The target is a PARP-type domain-containing protein from Alphaproteobacteria.

Target sequence: MTEKRLWIALVTFERRDEKQHMLPEWAHGACGWMVAVAQDEEAARGLLVRDVESQGFRVLAIEDEREVFGDDEIEEVDDHLAMNFRVIEPRKQTVWGTIHGYMGEGEA

Starting antibody Fv, with heavy (HC) and light (LC) chains each numbered sequentially: VH: QVQLQQPGADLVRPGVSVKLSCKASGYTSDFYLINWVKQRPGQGLEWIGMIRMSAGSTRLSQKFKDKATLTVDKSSSTAYMQLSSPTSEDSAVYYCARSDITNTYFPYWGQGTLVTVSA VL: DIVLTQSPASLTVSLGQRATISCRASKSVNSSRYKYLEWYQQKPGQPPKLLIYRASNLQSGIPARFSGSGSRTDFTLTINPVEADDVATYYCQQNRNSIYTFGGGTKLEIK

The two are predicted to dock like this:
Amino acid sequence: MTEKRLWIALVTFERRDEKQHMLPEWAHGACGWMVAVAQDEEAARGLLVRDVESQGFRVLAIEDEREVFGDDEIEEVDDHLAMNFRVIEPRKQTVWGTIHGYMGEGEA
Amino acid sequence: QVQLQQPGADLVRPGVSVKLSCKASGYTSDFYLINWVKQRPGQGLEWIGMIRMSAGSTRLSQKFKDKATLTVDKSSSTAYMQLSSPTSEDSAVYYCARSDITNTYFPYWGQGTLVTVSA
Amino acid sequence: DIVLTQSPASLTVSLGQRATISCRASKSVNSSRYKYLEWYQQKPGQPPKLLIYRASNLQSGIPARFSGSGSRTDFTLTINPVEADDVATYYCQQNRNSIYTFGGGTKLEIK
């Protein structure tokens, strides 16, 4: 039986490949909310890691992961993410929200 | 056409759990939700919670967390609500209503099941 | 967690007049995209019927004499002109953030 749940999580990641194209040159890494369609939390994490790493990044953290029931909950964290989800092809399992680049990953 | 079928009535003895059903038809999405709503005689509407039919995950209002258990049988497209330890306060009409991911309001309602908890 | 307070609890109007029903929320039901506030009509022995969704959108099949307005915490259902078929109880609902609530209801009667 196919179980499908919606998950959101805040994903923090950094450049792994110098030539990846999703971040401007000034950004060392980024964070952003994402959606995953998966049967449980572990499967959702795996999908998020796989997608982020396929883009030439290294995942640093996945935080605040939780199941959501509709786009009203998704837009609480990122309304762009909610809009992107509405146009997703039936077979796509992850959706990216707004990506917030940052310089350097450490704190003072 | 979307339809939600509920039994019209159920007579319940105090303390004996009862399981109400809501059979959904006419829907092809994987992510539709069945919501449960309580209405005591002469009283207003109370939202109990909702269940994702594709996976059985739930949200419940705080008031009903220890009273109601929501489940699904995906093969029959039937949602269930079990009332634990019924008392006279649980005598009410219980509606099921459908919502979606992007349409979180309720355009489709069942006819309601009248639950009477006898003393 | 969002409490909806409807007023009045009941009202009596003459046929052809305007009826106005208020719903006040304890917290904003707005998002950047939508106002998560609905209006339902319920007649005795029947399930609720959706009239207005997202504060101001008329559901298919509902007469244009029903309208909704408002934002954030203050919302209004207007019936103009009131017809005999409008004798019912009206409920507002908020459906923001997965925990939904209903207002206490407003009974409309014709004098």
């Amino acid at each position: 039986m196919t179980e499908k749940r919606l998950w959101i999580a805040l994903v923090t990641f950094e450049r792994r490949d110098e030539k990846q194209h999703m971040l401007p040159e000034w950004a060392h890494g980024a964070c952003g909310w994402m959606v995953a369609v998966a049967q449980d939390e572990e499967a959702a994490r795996g999908l998020l890691v796989r997608d982020v790493e396929s883009q030439g990044f290294r995942v640093l953290a996945i935080e605040d992961e939780r199941e959501v029931f509709g786009d009203d909950e998704i837009e609480e964290v990122d309304d762009h993410l909610a809009m992107n989800f509405r146009v997703i092809e039936p077979r796509k399992q992850t959706v990216w929200g707004t990506i917030h680049g940052y310089m350097g990953e450490g704190e003072a | 056409q979307v339809q939600l079928q509920q039994p019209g009535a159920d007579l319940v003895r105090p303390g004996v759990s009862v399981k109400l059903s809501c059979k959904a038809s006419g829907y092809t999405s994987d992510f539709y939700l069945i919501n449960w709503v309580k209405q005591r005689p002469g009283q207003g509407l109370e939202w109990i919670g909702m269940i994702r039919m594709s996976a059985g995950s739930t949200r419940l209002s705080q008031k009903f967390k220890d009273k109601a258990t929501l489940t699904v049988d995906k093969s029959s497209s039937t949602a269930y609500m079990q009332l634990s330890s019924p008392t006279s306060e649980d005598s009410a009409v219980y509606y099921c209503a459908r919502s979606d991911i992007t349409n979180t309001y309720f355009p489709y309602w069942g006819q309601g099941t009248l639950v009477t908890v006898s003393a | 967690d969002i409490v909806l307070t409807q007023s009045p609890a009941s009202l009596t109007v003459s046929l052809g007049q305007r009826a106005t029903i208020s719903c006040r929320a304890s917290k904003s039901v707005n998002s950047s995209r939508y106002k998560y506030l609905e209006w339902y009509q319920q007649k005795p022995g029947q399930p609720p019927k959706l009239l207005i969704y997202r504060a101001s959108n008329l559901q298919s099949g509902i007469p244009a004499r029903f309208s909704g307005s408002g934002s954030r915490t203050d919302f209004t259902l207007t019936i103009n002109p009131v017809e005999a078929d409008d004798v019912a109880t009206y409920y507002c609902q908020q459906n923001r953030n997965s925990i939904y609530t209903f207002g206490g209801g407003t009974k409309l009667e014709i004098k």

Nothing here was measured; every structure and every effect on binding is a prediction.

The first variant combined HC A55R/I101V/T102E with LC R33K, and predicted affinity fell sharply. In the starting design, HC A55 lay against target R5, HC I101 against target L6, G70 and F85, and HC T102 against target D71 and R86, while LC R33 formed salt bridges with target D71 and E75. The variant could not be placed reliably. Arginine beside R5 and glutamate beside D71 may have brought like charges together, but the four substitutions could not be separated.

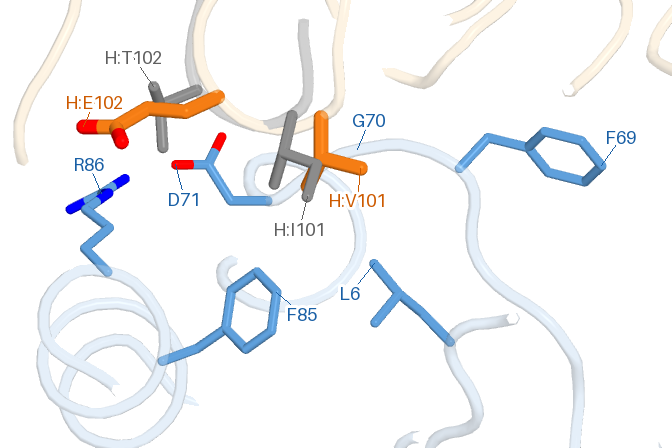
HC I101V/T102E near target L6, D71, F85 and R86, with old side chains gray, new ones orange and target residues blue. The close-ups each come from a single predicted structure, whose polar contacts are dashed; the text follows the consensus of the predictions, so the two can differ.

LC S31Y/N97R ranked far below the starting design. The original serine in CDR-L1 and asparagine in CDR-L3 had hydrogen-bonded to target E75 and E76, respectively. No dependable complex emerged, so crowding by the larger replacements was only a possible explanation.

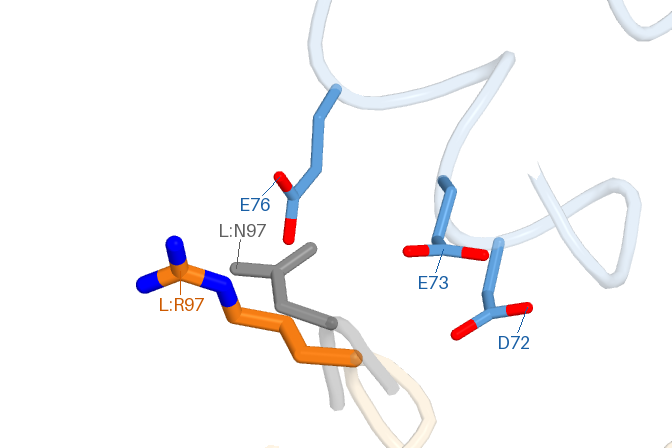
LC N97R beside target D72, E73 and E76.

HC F31Y/I101Y was predicted to be deleterious. HC Y31 kept target L6 but exchanged K4 and V37 for F85. HC Y101 preserved the backbone hydrogen bond to target D71 and added packing there, yet neighboring HC T102 lost its contacts with target D71 and R86. Two tyrosines may have fitted poorly around this largely nonpolar patch.

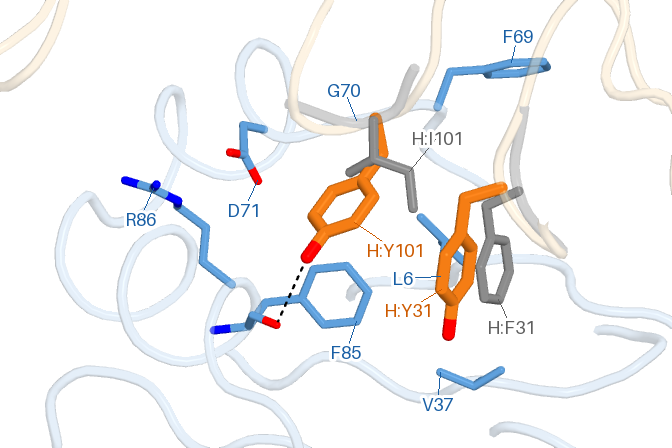
HC I101Y/F31Y among target L6, V37, D71 and F85.

Predicted affinity dropped steeply with HC M50Y/T102Y plus LC S32V/R96Y. The substitutions removed the side chains that had bonded LC S32 to target D79 and LC R96 to target E76, and put rings where HC M50 met target F69 and HC T102 met target D71 and R86. With the binding geometry uncertain, no single cause could be assigned.

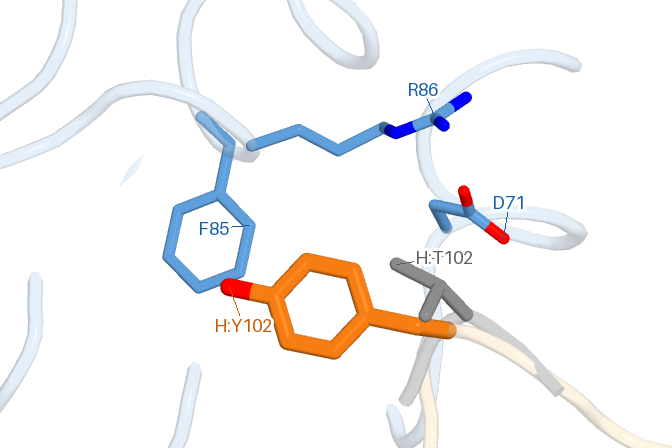
HC T102Y near target D71, F85 and R86, overlaid on the earlier design's pose.

HC F31L/S54W/R59Y with LC S98Y also scored far below the start, and gave no trustworthy pose. HC R59 had reached three target residues: the backbone of E67, the ring of F69 and, through a salt bridge, E73. Tyrosine could not supply that charge. Meanwhile, large rings replaced two serines that had hydrogen-bonded to the target, HC S54 to the K4 backbone and LC S98 to D72 and E73.

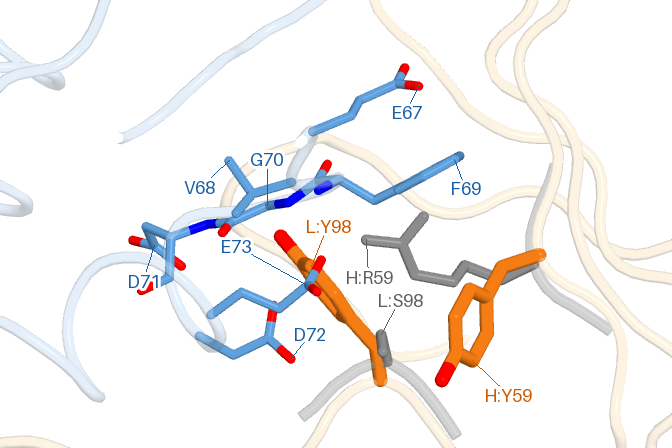
LC S98Y and HC R59Y near target E67, F69, D72 and E73, superimposed on the earlier design's pose.

LC S32T/R33L was predicted to be neutral. The threonine retained the hydrogen bond to target D79, and both new residues made backbone hydrogen bonds to target E75. Leucine gave up the salt bridges to target D71 and E75 but also removed a positive charge near target R86, so gains and losses may have cancelled. The starting design remained the best so far.

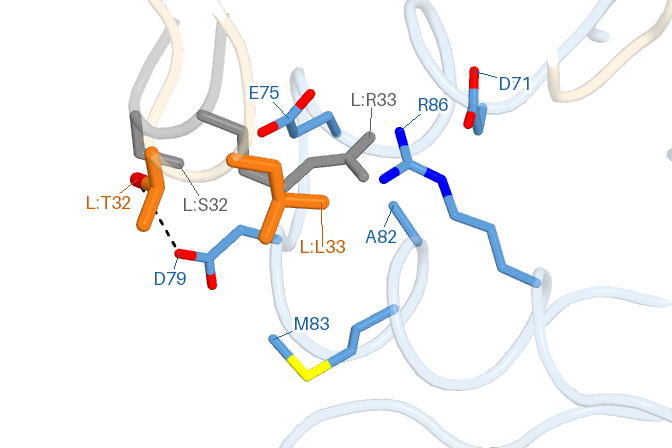
LC R33L/S32T facing target D71, E75, D79 and R86.

HC S57Y with LC S98N was greatly inferior by the score. The two serines had hydrogen-bonded to acidic target residues, the first to E67 and the second to D72 and E73. Larger side chains might have disturbed these short contacts, although the model offered no reliable structure in which to check.

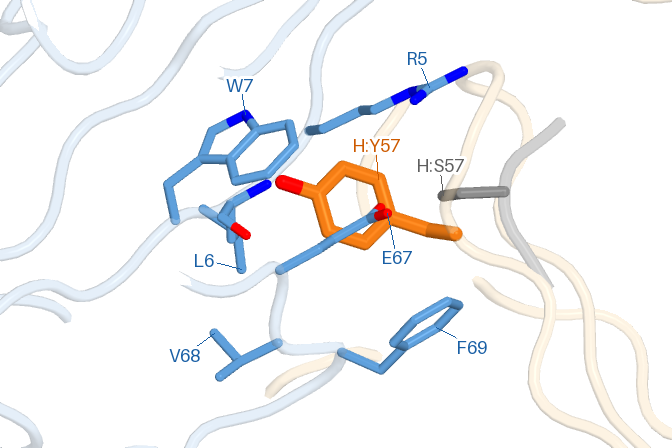
HC S57Y near target R5, E67 and F69, laid onto the earlier design's pose.

HC L33I with LC N97F ranked lower than the start. HC I33 still rested on target F69. LC F97 kept the backbone hydrogen bond to target D72 and the packing on E76, but its ring could not hydrogen-bond to E76. New hydrogen bonds from HC A55 to target R5 and from LC S98 to target D72 accompanied these changes, and the contacts did not clearly explain the decline.

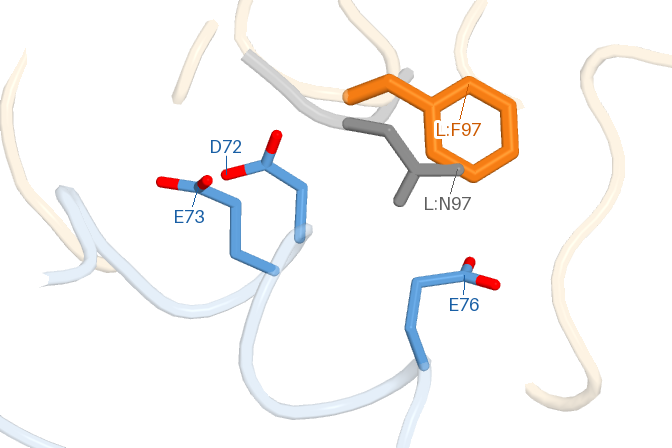
LC N97F beside target D72, E73 and E76.

With HC L33M and LC R96N, predicted affinity stayed about level. Methionine took over the packing on target F69, while asparagine lost the salt bridge to target E76 and only grazed it. Either that bridge contributed little or small gains elsewhere, including HC F31 against target R5, offset it. The variant was not kept.

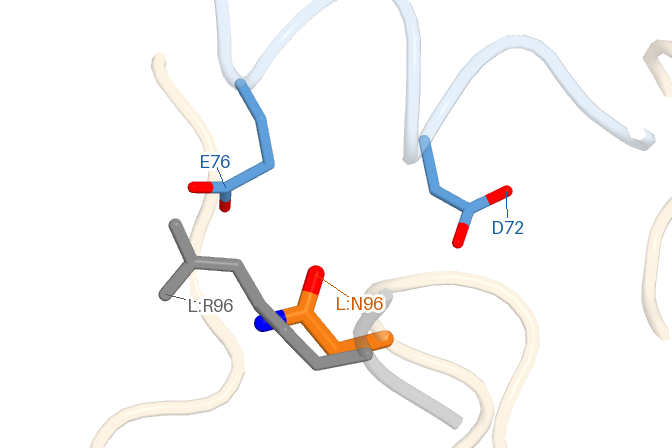
LC R96N near target D72 and E76.

LC S32T/Y36R raised predicted affinity greatly and became the best design so far. LC Y36 had packed on target D72 and hydrogen-bonded to E75. Arginine kept the packing and formed salt bridges with both D71 and E75, a good match for this acidic helix despite the nearby target R86. LC T32 now packed on target D79 without a hydrogen bond, LC R33 lost its bridge to target E75, and LC Y100 gained a hydrogen bond to target D72. Since LC S32T had appeared in a neutral variant, the arginine was the likelier source of the gain, though it was never tested alone.

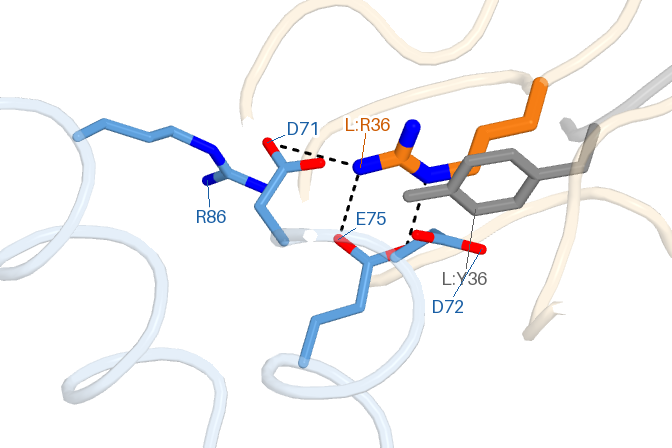
LC Y36R among target D71, D72, E75 and R86.

On this new background, LC R96L/N97L scored about the same. LC L96 gave up the salt bridge to target E76, while LC L97 retained the backbone hydrogen bond to target D72 and shifted its packing from E76 to D72 and E73. HC I101 gained contact with target F69 as HC R52 lost it. The pair was tolerated but not carried forward.

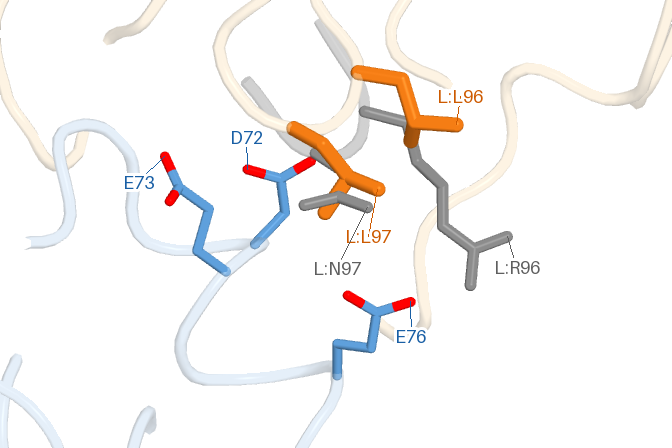
LC N97L/R96L alongside target D72, E73 and E76.

HC M50F/T102E with LC N97D/S98D was predicted to be strongly deleterious, and its placement on the target was unresolved. HC M50 had touched target F69, HC T102 target F85 and R86, and the two LC residues target D72, E73 and E76. Adding three carboxylates around an already acidic helix plausibly caused repulsion.

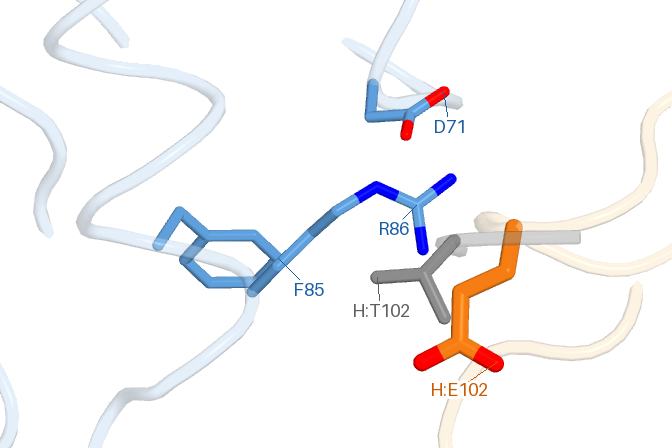
HC T102E near target D71, F85 and R86.

HC T58G with LC T32P left the ranking essentially unchanged and was set aside. HC position 58 only brushed target F69 with either residue, and proline packed on target D79 as threonine had. A hydroxyl at LC position 32 thus appeared unnecessary.

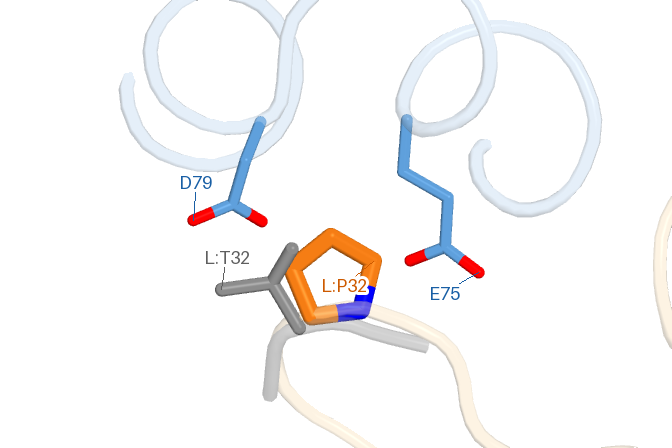
LC T32P next to target E75 and D79.

HC S54T/I101F with LC R33T/S98F scored below the best design so far. HC T54 lost the hydrogen bond to the target K4 backbone, and HC F101 exchanged target L6 for G70. LC T33 traded a salt bridge with target D79 for hydrogen bonds to E75 and R86. LC F98 spread over target F69, G70 and E73 but lost the backbone hydrogen bond to D72. As with tyrosine earlier, a ring at HC position 101 accompanied a decline, though again alongside other substitutions.

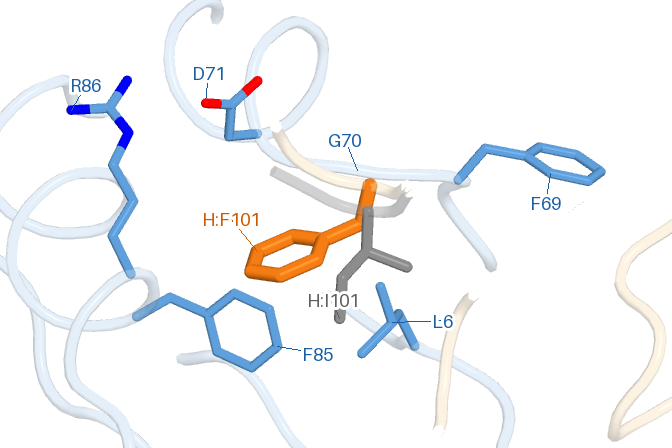
HC I101F among target L6, G70, D71 and F85.

Predicted affinity fell with HC M50F and LC N97V. Phenylalanine still packed on target F69, but valine largely withdrew from target D72 and E76. Both LC V97 and its neighbor S98 lost their backbone hydrogen bonds to D72, suggesting that a beta-branched residue may have unsettled CDR-L3.

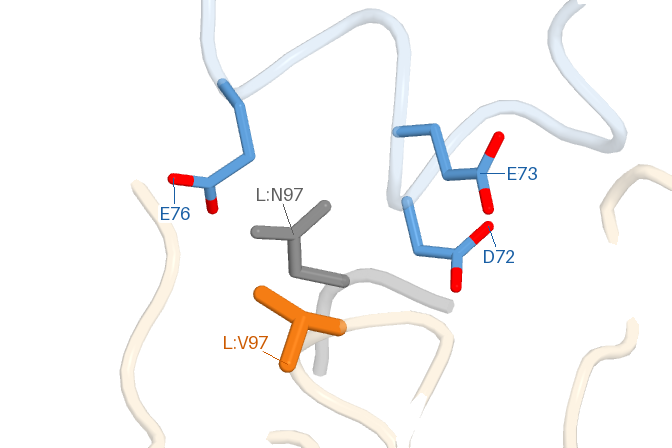
LC N97V near target D72, E73 and E76.

HC I101L/T102Y with LC N97L/S98A was superior by the score and became the best design so far. HC L101 held the backbone hydrogen bond to target D71 and packed on L6, G70 and D71, leaving F85. HC Y102 moved from target F85 to D71 while keeping R86. LC L97 retained its backbone hydrogen bond to target D72 and covered D72, E73 and E76, whereas LC A98 gave up D72 and E73 for F69. Closer packing along the acidic helix may have driven the gain, but it belonged to the four substitutions together.

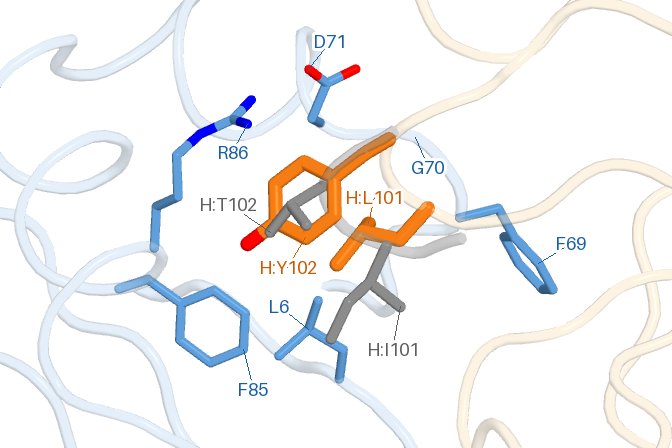
HC I101L/T102Y against target L6, G70, D71 and R86.

LC Q59E/R96L was neutral in the prediction and was not adopted. LC position 59, in CDR-L2, made no lasting target contact before or after. Leucine at LC position 96 removed salt bridges to target D72 and E76, and LC S31 and T32 lost hydrogen bonds to target E75. The contacts did not explain why this cost so little, but the result agreed with the earlier tolerance of asparagine and leucine at position 96.

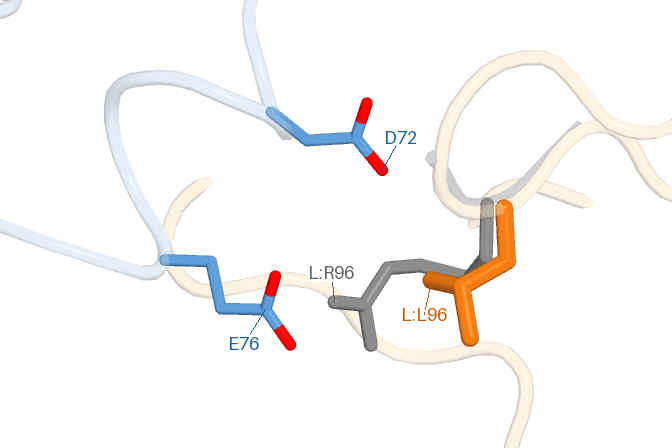
LC R96L near target D72 and E76.

The best design overall carried HC I101L/T102Y and LC S32T/Y36R/N97L/S98A. It ranked far above the start and had a confidently modelled interface.

Final sequences: VH: QVQLQQPGADLVRPGVSVKLSCKASGYTSDFYLINWVKQRPGQGLEWIGMIRMSAGSTRLSQKFKDKATLTVDKSSSTAYMQLSSPTSEDSAVYYCARSDLYNTYFPYWGQGTLVTVSA VL: DIVLTQSPASLTVSLGQRATISCRASKSVNSTRYKRLEWYQQKPGQPPKLLIYRASNLQSGIPARFSGSGSRTDFTLTINPVEADDVATYYCQQNRLAIYTFGGGTKLEIK

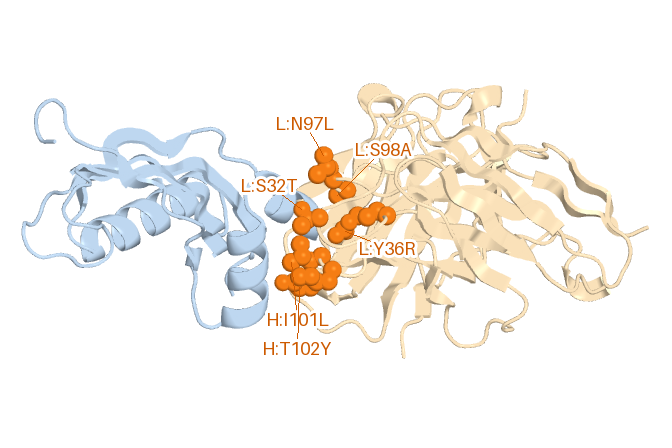
The final complex, with the target pale blue, the binder pale orange and side chains differing from the start as orange spheres.

Taken together, the predictions favored an arginine at LC position 36, placed to bridge target D71, D72 and E75. Positive charge mattered less at LC positions 33 and 96, where neutral replacements were tolerated. The preferred design paired leucines at HC 101 and LC 97, whose backbones hydrogen-bonded to target D71 and D72, with tyrosine at HC 102 against target D71 and R86 and a small alanine at LC 98. It retained HC F31 on target L6 and F85, HC D30 paired with target K4, and HC L33, M50, R52 and R59 around target F69, with those arginines also bridging to target E67 and E73.

The predictions disfavored variants that added carboxylates near the acidic helix, put aromatic rings at HC 50 or 101 or LC 97 or 98, placed valine at LC 97, or enlarged the serines at HC 54, HC 57 or LC 31. Each of these came with other substitutions, so they remained cautions about combinations, with no single residue shown to be responsible.